Researcher: The surface this binder covers is a patch of strands and neighbouring loops on a BT-3987-like N-terminal domain-containing protein from Sphingobacteriaceae.

The target sequence is: MKRISLYTTVIGLALISSLSSCLKDDSQPDFTQNQPIIELPVGSSAGNGGGNSIAASTPAGTAAADYFIYVNYAAPEANPSDVTVTLAVSEAALTKFNQVNGTAYPILPIAAYTLTSNKVVIPTGQRQVKFPVKINTTMLDPKIKYALPFSITDGGGFTVSGNFGTLISIITLTSQ

The starting binder, a 64-residue miniprotein, is: DKNSFKFHFDKGKISPFVKQLIKEAIKSIKAAEEGKITEEKAINYLKWLLQMYKDYVEFKKKAQ

Structure prediction before any mutation:
């Protein structure tokens, strides 16, 4: 008789369904991406319902603070050649982030930061590289958390991550 | 140093990146158990996800 087998099957399906429900996420799945991916690695996800963010702080009153984000080549093997990645500041990504999360972080004023380049090279075998940004905090209000939203616009011949192709840096200024 | 930044990570919360790795691992194992992919392909994908987690852990370590 299969009565006990039916109960075991129903209980098993319920447990699987509960786990799937707990892990539901409307972000685009990366499961079909068995190829190398270019991404901006996540740090903190505090308050992140609709995007990738990282929290960082530096003292107020610093004319040339050294900021960076990592650009990563995500694969089991390290990159077999140099990968040139292009980034852009994305005001649209910040607008979406604020809308989804119910926040109102202002964009970091363009006058407050300097980029060496909009491109960075992941050297062969290194998997990642720092994308540097100089930030002048002397012109910023220390009571305001500013956002610096970067998106990958070109992955150097590799697929850009659907979920982690954008990173919003949330910058807090601290007192000395 | 006041010329550098300090990164802040949420203690006790699973980041969206790690949540996605867990989700991909479950999908891969489920697909293999259902016969949609081979067990070898699922194992290779899990090795890929492990490397992504190791890179994430190393990033957090270096960023502090």
């Amino acid at each position: 008789m299969k009565r006990i087998s039916l109960y075991t099957t129903v209980i098993g399906l319920a447990l699987i369904s509960s786990l799937s429900s707990c892990l539901k996420d409307d972000s685009q799945p990366d499961f079909t991406q068995n190829q190398p991916i270019i991404e901006l690695p996540v740090g903190s996800s505090a308050g992140n319902g609709g995007g990738n963010s990282i929290a960082a702080s530096t003292p107020a009153g610093t004319a040339a603070a050294d900021y960076f984000i990592y650009v990563n080549y995500a694969a089991p093997e390290a990159n077999p050649s140099d990968v040139t990645v292009t980034l852009a500041v994305s005001e649209a990504a910040l607008t979406k982030f604020n809308q989804v999360n119910g926040t109102a972080y202002p964009i970091l004023p363009i006058a407050a930061y300097t980029l060496t380049s909009n491109k960075v090279v992941i050297p062969t075998g290194q998997r990642q590289v720092k994308f540097p940004v100089k930030i002048n905090t002397t012109m910023l209000d220390p009571k305001i958390k500013y956002a610096l939203p970067f998106s990958i616009t070109d992955g150097g011949g590799f697929t850009v991550s659907g979920n982690f192709g954008t990173l919003i840096s949330i910058i807090t200024l601290t007192s000395q | 140093d006041k010329n550098s930044f300090k990164f802040h990570f949420d203690k006790g919360k699973i980041s969206p990146f790690v949540k996605q790795l867990i989700k991909e691992a479950i999908k891969s194992i489920k697909a293999a158990e259902e016969g949609k992919i081979t067990e070898e392909k699922a194992i290779n994908y899990l090795k890929w996800l492990l490397q992504m987690y190791k890179d994430y852990v190393e990033f957090k370590k270096k960023a502090q």

How do they fit together?

Modeller: The binder's N-terminal loop runs along the target strands around Ala55 to Thr58 and Ala65 to Phe68. Its two helices cover an adjoining area that includes target Phe31, Val42, Tyr70 and Pro76. All structures and binding effects here are predictions, not laboratory observations.

Researcher: The starting binder is our parent sequence until a variant outranks it. What does His8 to Tyr do?

Modeller: Predicted affinity decreases. Binder His8, in the N-terminal loop, pairs its backbone with target Ala55, lies against Ala56 and hydrogen bonds to Ser57. The variant has no reliable bound arrangement, perhaps because the longer tyrosine cannot reproduce histidine's hydrogen bond geometry.

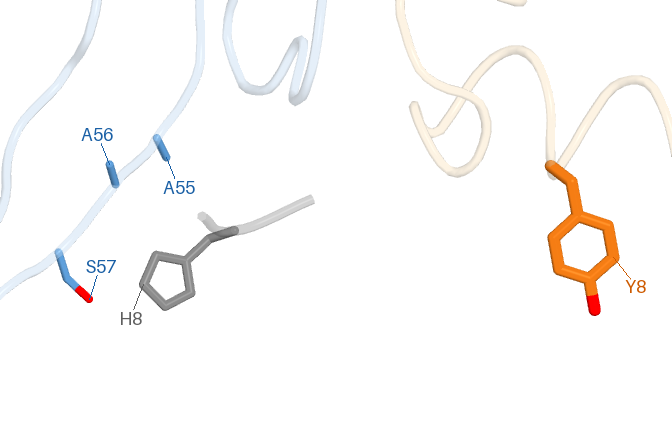
Binder His8 to Tyr, with the old side chain gray, the new one orange, and target Ala55, Ala56 and Ser57 blue. Here and below, any dashes link polar atoms that lie close in one sampled model; the text follows the consensus of the predictions, so the two can differ.

Researcher: What about Ser28 to Val, in the first helix?

Modeller: It ranks about the same. Serine and valine both rest against target Phe31, so the extra nonpolar bulk seems to add little. The parent sequence keeps serine.

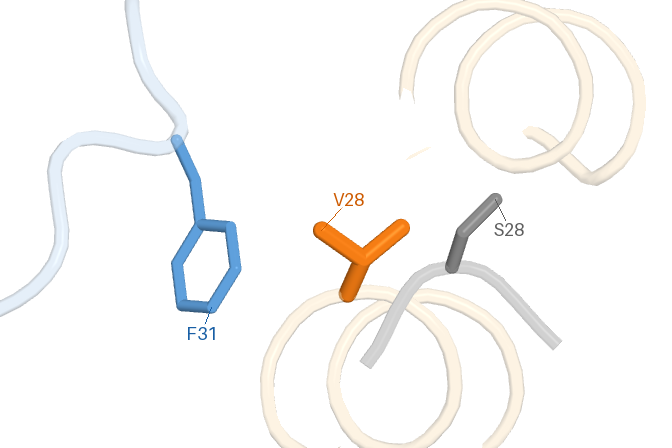
Binder Ser28 to Val beside target Phe31.

Researcher: And Phe5 to Leu, in the N-terminal loop?

Modeller: Computed binding goes down. Binder Phe5 nestles among target strand residues including Ala56, Tyr67, Ile135 and Ile171. The leucine variant cannot be placed with confidence. Leucine is still hydrophobic, so the site may need the size and flat face of the ring.

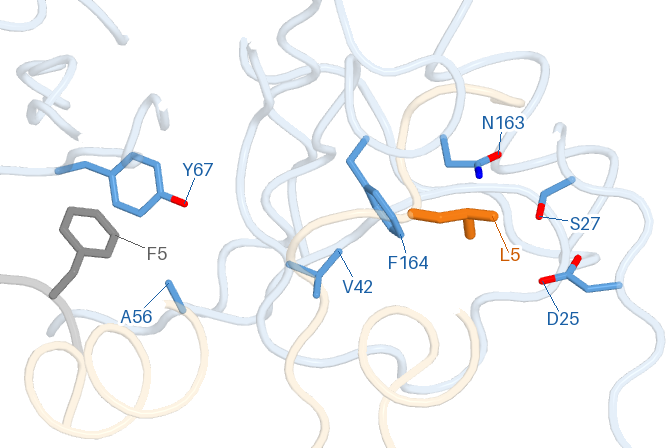
Binder Phe5 to Leu, with target residues including Val42, Ala56, Tyr67 and Phe164.

Researcher: How does Asp10 to Pro fare, further along that loop?

Modeller: The variant ranks worse. Binder Asp10 only grazes target Ser44 and Ser45, and the variant's placement is uncertain, so contacts explain little. Proline restricts the backbone and lacks an amide hydrogen, which may disturb the loop's shape.

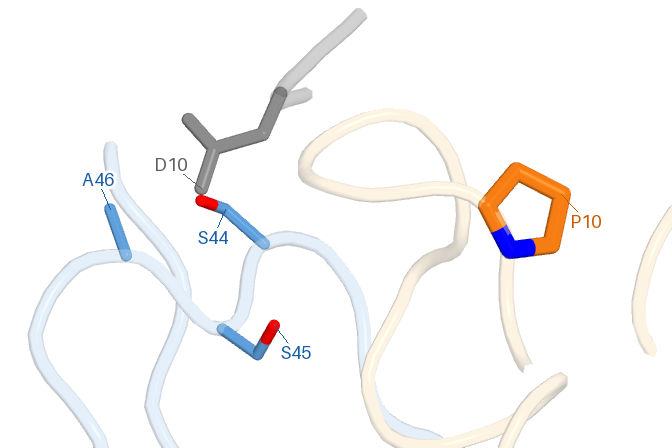
Binder Asp10 to Pro near target Ser44, Ser45 and Ala46.

Researcher: In the second helix, what happens with Phe59 to Trp?

Modeller: Predicted affinity is essentially unchanged. Phenylalanine contacts target Ile54 and Tyr70, while tryptophan keeps Tyr70 and exchanges Ile54 for Pro41 and Val42. That looks like an even trade of hydrophobic surface, and the edit is not kept.

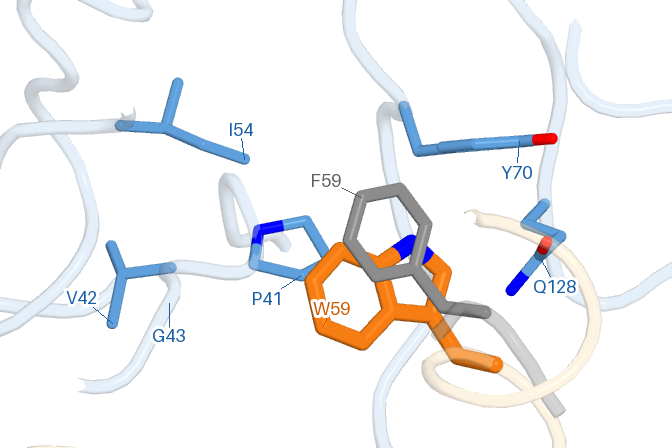
Binder Phe59 to Trp among target Pro41, Val42, Ile54 and Tyr70.

Researcher: What about His8 to Val together with Trp48 to Ala?

Modeller: The modelled interface deteriorates. Binder Trp48, in the second helix, covers target Ile37 and Ala74 to Pro76 and hydrogen bonds to the Ala74 backbone. Alanine removes that ring, and valine cannot make the side-chain bond that His8 offers target Ser57. No dependable complex emerges, and either edit could be responsible.

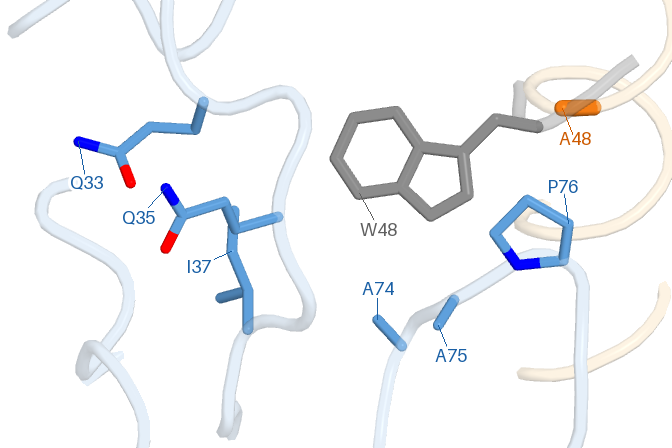
Binder Trp48 to Ala, with target Ile37, Ala74, Ala75 and Pro76.

Researcher: And Glu24 to Phe with Tyr45 to Phe?

Modeller: This pair ranks worse. Binder Glu24 in the first helix and Tyr45 in the second both lean on target Phe31, and Tyr45 hydrogen bonds to its backbone. The edits remove a charge and the bonding hydroxyl, but their effects cannot be separated, and the new contacts are unclear.

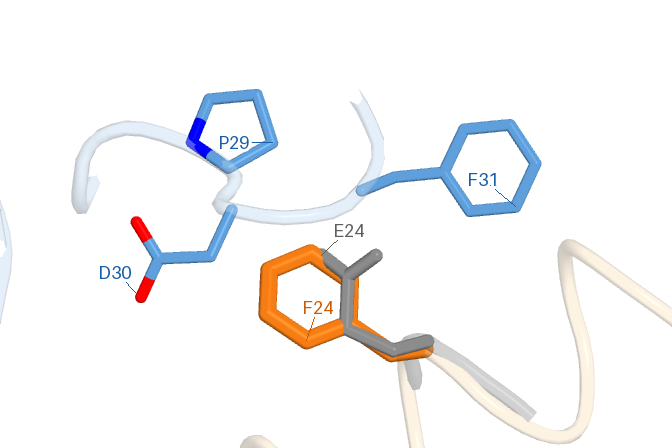
Binder Glu24 to Phe near target Pro29, Asp30 and Phe31.

Researcher: What does Glu24 to Ile do alone?

Modeller: Predicted affinity decreases. Glutamate lies against target Phe31, whereas the isoleucine variant has no trustworthy position. An aromatic neighbour does not necessarily call for a hydrophobic residue, and glutamate may better suit the helix or the surrounding water.

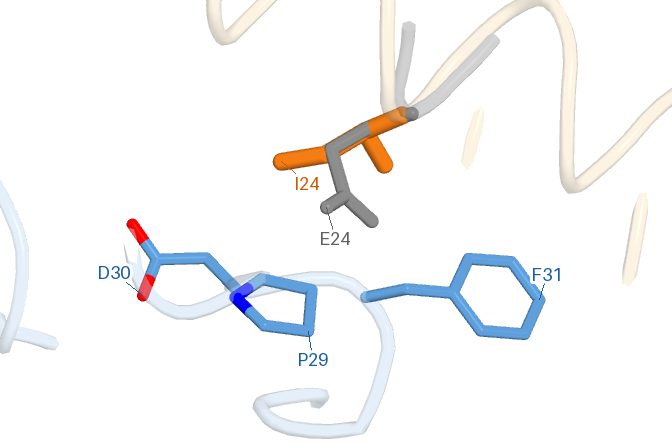
Binder Glu24 to Ile, with target Pro29, Asp30 and Phe31.

Researcher: Near the binder's N terminus, how about Asn3 to Phe?

Modeller: Computed binding goes down. Binder Asn3 makes a backbone hydrogen bond with target Asp66. Phenylalanine could in principle keep that bond, yet the variant's binding mode is unresolved. A bulky ring may interfere with how the loop lies along the strand.

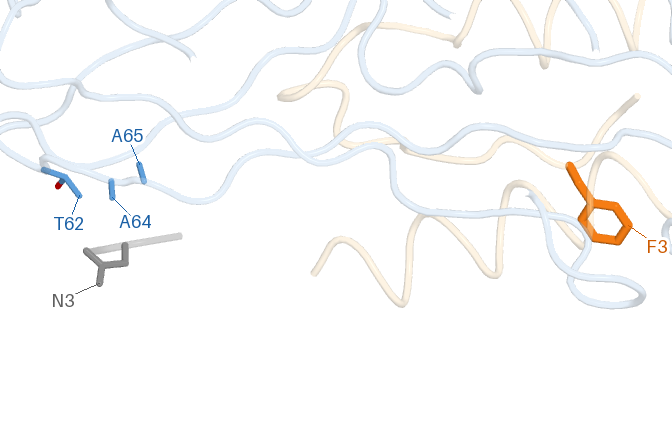
Binder Asn3 to Phe near target Thr62, Ala64 and Ala65.

Researcher: And Ala31 to Thr, in the first helix?

Modeller: It ranks worse. Binder Ala31 just brushes target Phe31, and the variant gives no convincing complex, so contacts do not explain the result. One possibility is that beta-branched threonine supports the helix less well than alanine.

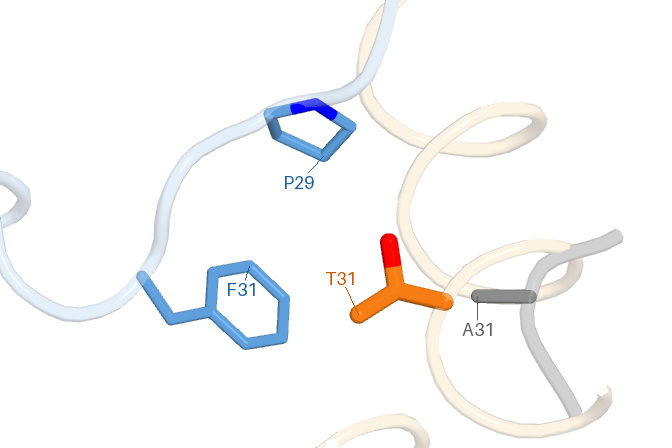
Binder Ala31 to Thr beside target Pro29 and Phe31.

Researcher: What happens with Phe59 to Ile?

Modeller: Predicted affinity increases. Isoleucine gives up target Ile54, keeps Tyr70, and meets Pro41, Val42, Asn72 and Gln128. Elsewhere, binder Phe9 shifts from target Gly43 to Val42, binder Phe17 reaches Pro41, and binder Lys62 reaches Tyr70. A compact hydrophobic side chain may let the helix seat better than either aromatic ring does. This variant becomes the parent sequence.

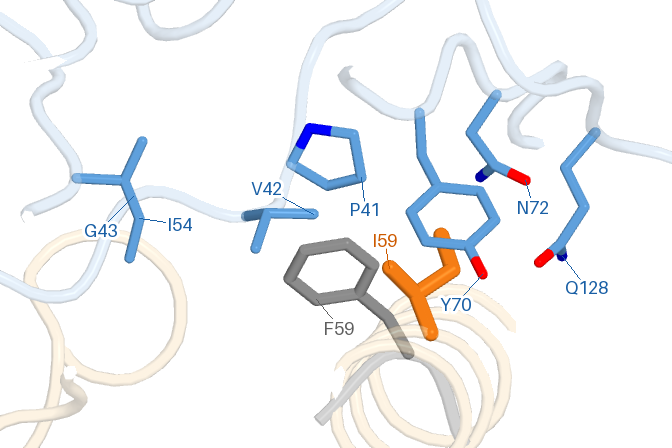
Binder Phe59 to Ile among target Pro41, Val42, Ile54, Tyr70, Asn72 and Gln128.

Researcher: On that background, what about Lys6 to Ile with Glu24 to Thr?

Modeller: The variant ranks far worse. In the parent sequence, loop residue Lys6 pairs its backbone with target Ser57, and Glu24 now rests on target Gln28 and Pro29. The new contacts cannot be assigned reliably. Both edits replace a flexible, charged side chain with a beta-branched one, and neither can be blamed alone.

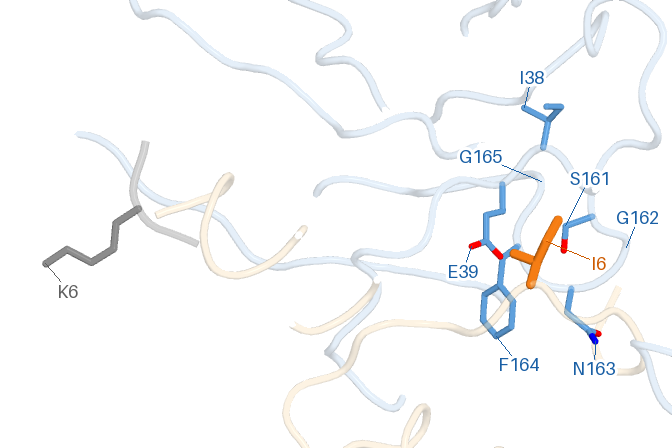
Binder Lys6 to Ile, with target residues including Glu39, Ser161, Asn163 and Phe164.

Researcher: How does Asn3 to Tyr compare?

Modeller: Computed binding goes down sharply. Binder Asn3 lies against target Phe68 in this parent sequence, but with tyrosine the binder finds no well-defined position. Together with the phenylalanine variant, this suggests that large aromatic rings fit poorly here.

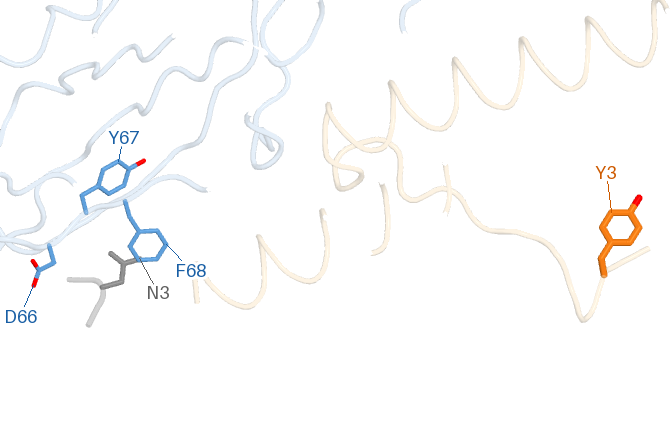
Binder Asn3 to Tyr beside target Asp66, Tyr67 and Phe68.

Researcher: And Lys27 to Gln with Met52 to Arg, one in each helix?

Modeller: The modelled interface improves. Binder Lys27 hardly reaches target Ser27, whereas glutamine lies against Phe31. Binder Arg52 keeps methionine's contact with target Ala74 and adds a salt bridge to Glu39, as suits a long side chain with a positive tip. Binder Asn3 also regains its backbone bond to target Asp66, replacing one from binder Ser4. The salt bridge is a plausible contributor, but neither edit is tested alone. Both are carried forward.

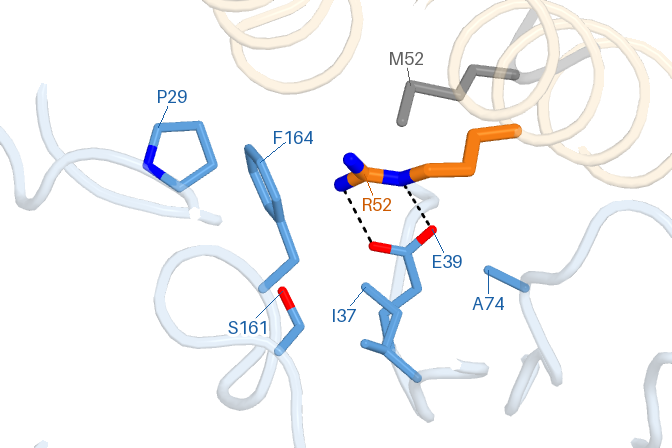
Binder Met52 to Arg, with target Ile37, Glu39, Ala74 and Phe164.

Researcher: What does Lys41 to Gln do, in the second helix?

Modeller: Computed binding goes up. Both side chains touch target Thr32, so the local contact does not explain the gain. Further along, binder Lys47 picks up target Pro76, and binder Trp48 trades target Ile37 for Gln35 and Pro36, while the binder's own Ile37 leaves target Phe31. The helix may be settling differently. Gln41 joins the parent sequence.

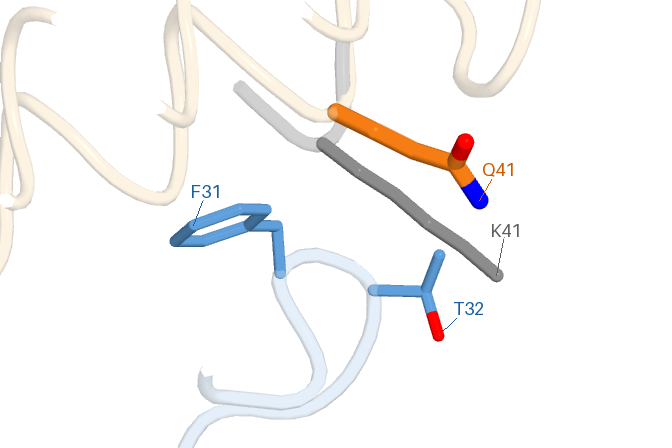
Binder Lys41 to Gln beside target Phe31 and Thr32.

Researcher: What about Ile59 to Arg?

Modeller: Predicted affinity decreases steeply. Arginine retains target Pro41, Tyr70 and Gln128, and even hydrogen bonds to Gln128, but loses isoleucine's contacts with Val42 and Asn72. The new bond probably cannot repay the cost of putting a long, charged group in a partly nonpolar site. Isoleucine stays.

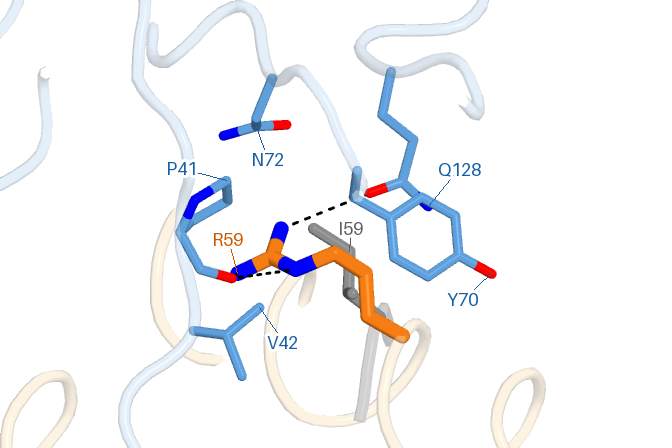
Binder Ile59 to Arg among target Pro41, Val42, Tyr70, Asn72 and Gln128.

Researcher: And Asn44 to Leu, in the same helix?

Modeller: It ranks about level with the parent sequence. Either side chain only skims target Asn34, so leucine seems to have little surface to bury. Some contacts shift around binder Ser4 and Phe5 without a net benefit, and the edit is not kept.

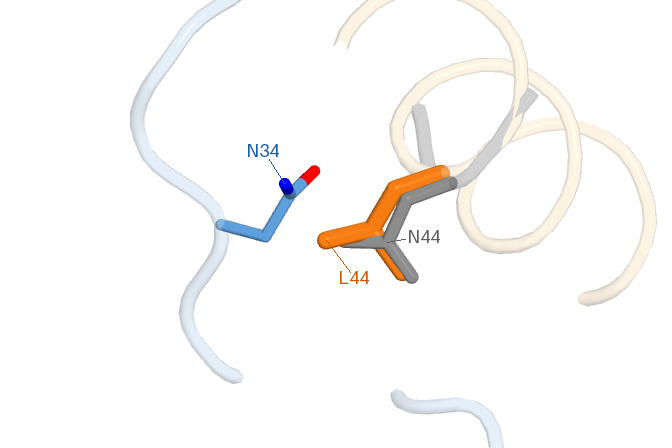
Binder Asn44 to Leu near target Asn34.

Researcher: Which design comes out best overall?

Modeller: The one combining Lys27 to Gln, Lys41 to Gln, Met52 to Arg and Phe59 to Ile. It ranks far better than the start, and its interface is predicted with confidence.

Its sequence is: DKNSFKFHFDKGKISPFVKQLIKEAIQSIKAAEEGKITEEQAINYLKWLLQRYKDYVEIKKKAQ

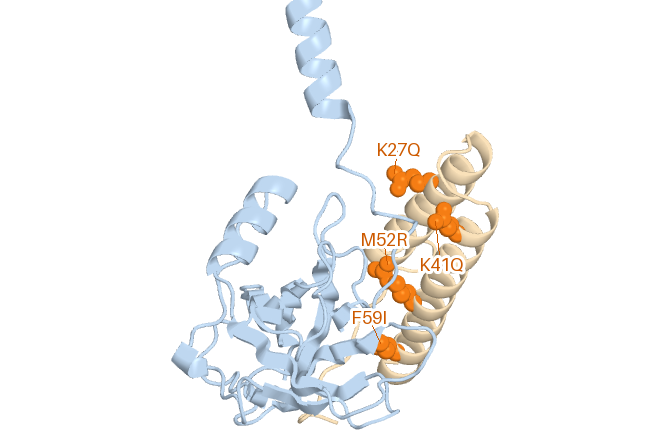
The whole final complex, with the target pale blue, the binder pale orange, and side chains that differ from the start as orange spheres.

Researcher: So what does this target want from a binder?

Modeller: Along the target's strands, the predictions favor an extended binder loop held by backbone hydrogen bonds from positions 3, 4, 6 and 8. Binder Phe5 and Phe7 supply aromatic packing, although Phe7 is never varied, and His8 supplies a polar contact to target Ser57.

On the helices, they favor a compact hydrophobic residue at binder position 59, facing target Pro41, Val42 and Tyr70, and glutamine over lysine at position 41. Binder Gln27 and Arg52 are favored as a pair, meeting target Phe31 and Glu39 respectively. The best model also retains binder Tyr45 against target Phe31, binder Trp48 against target Pro76, and a salt bridge from binder Asp55 to target Arg127.

In the binder, the predictions argue against aromatic rings at position 3, leucine at 5, tyrosine at 8, proline at 10, threonine at 31 and arginine at 59. Every variant that replaces Glu24 ranks worse, though only isoleucine is tested alone. Extra hydrophobicity at 28 or 44 brings no computed gain, so side-chain shape and placement appear to matter more than simply adding nonpolar surface.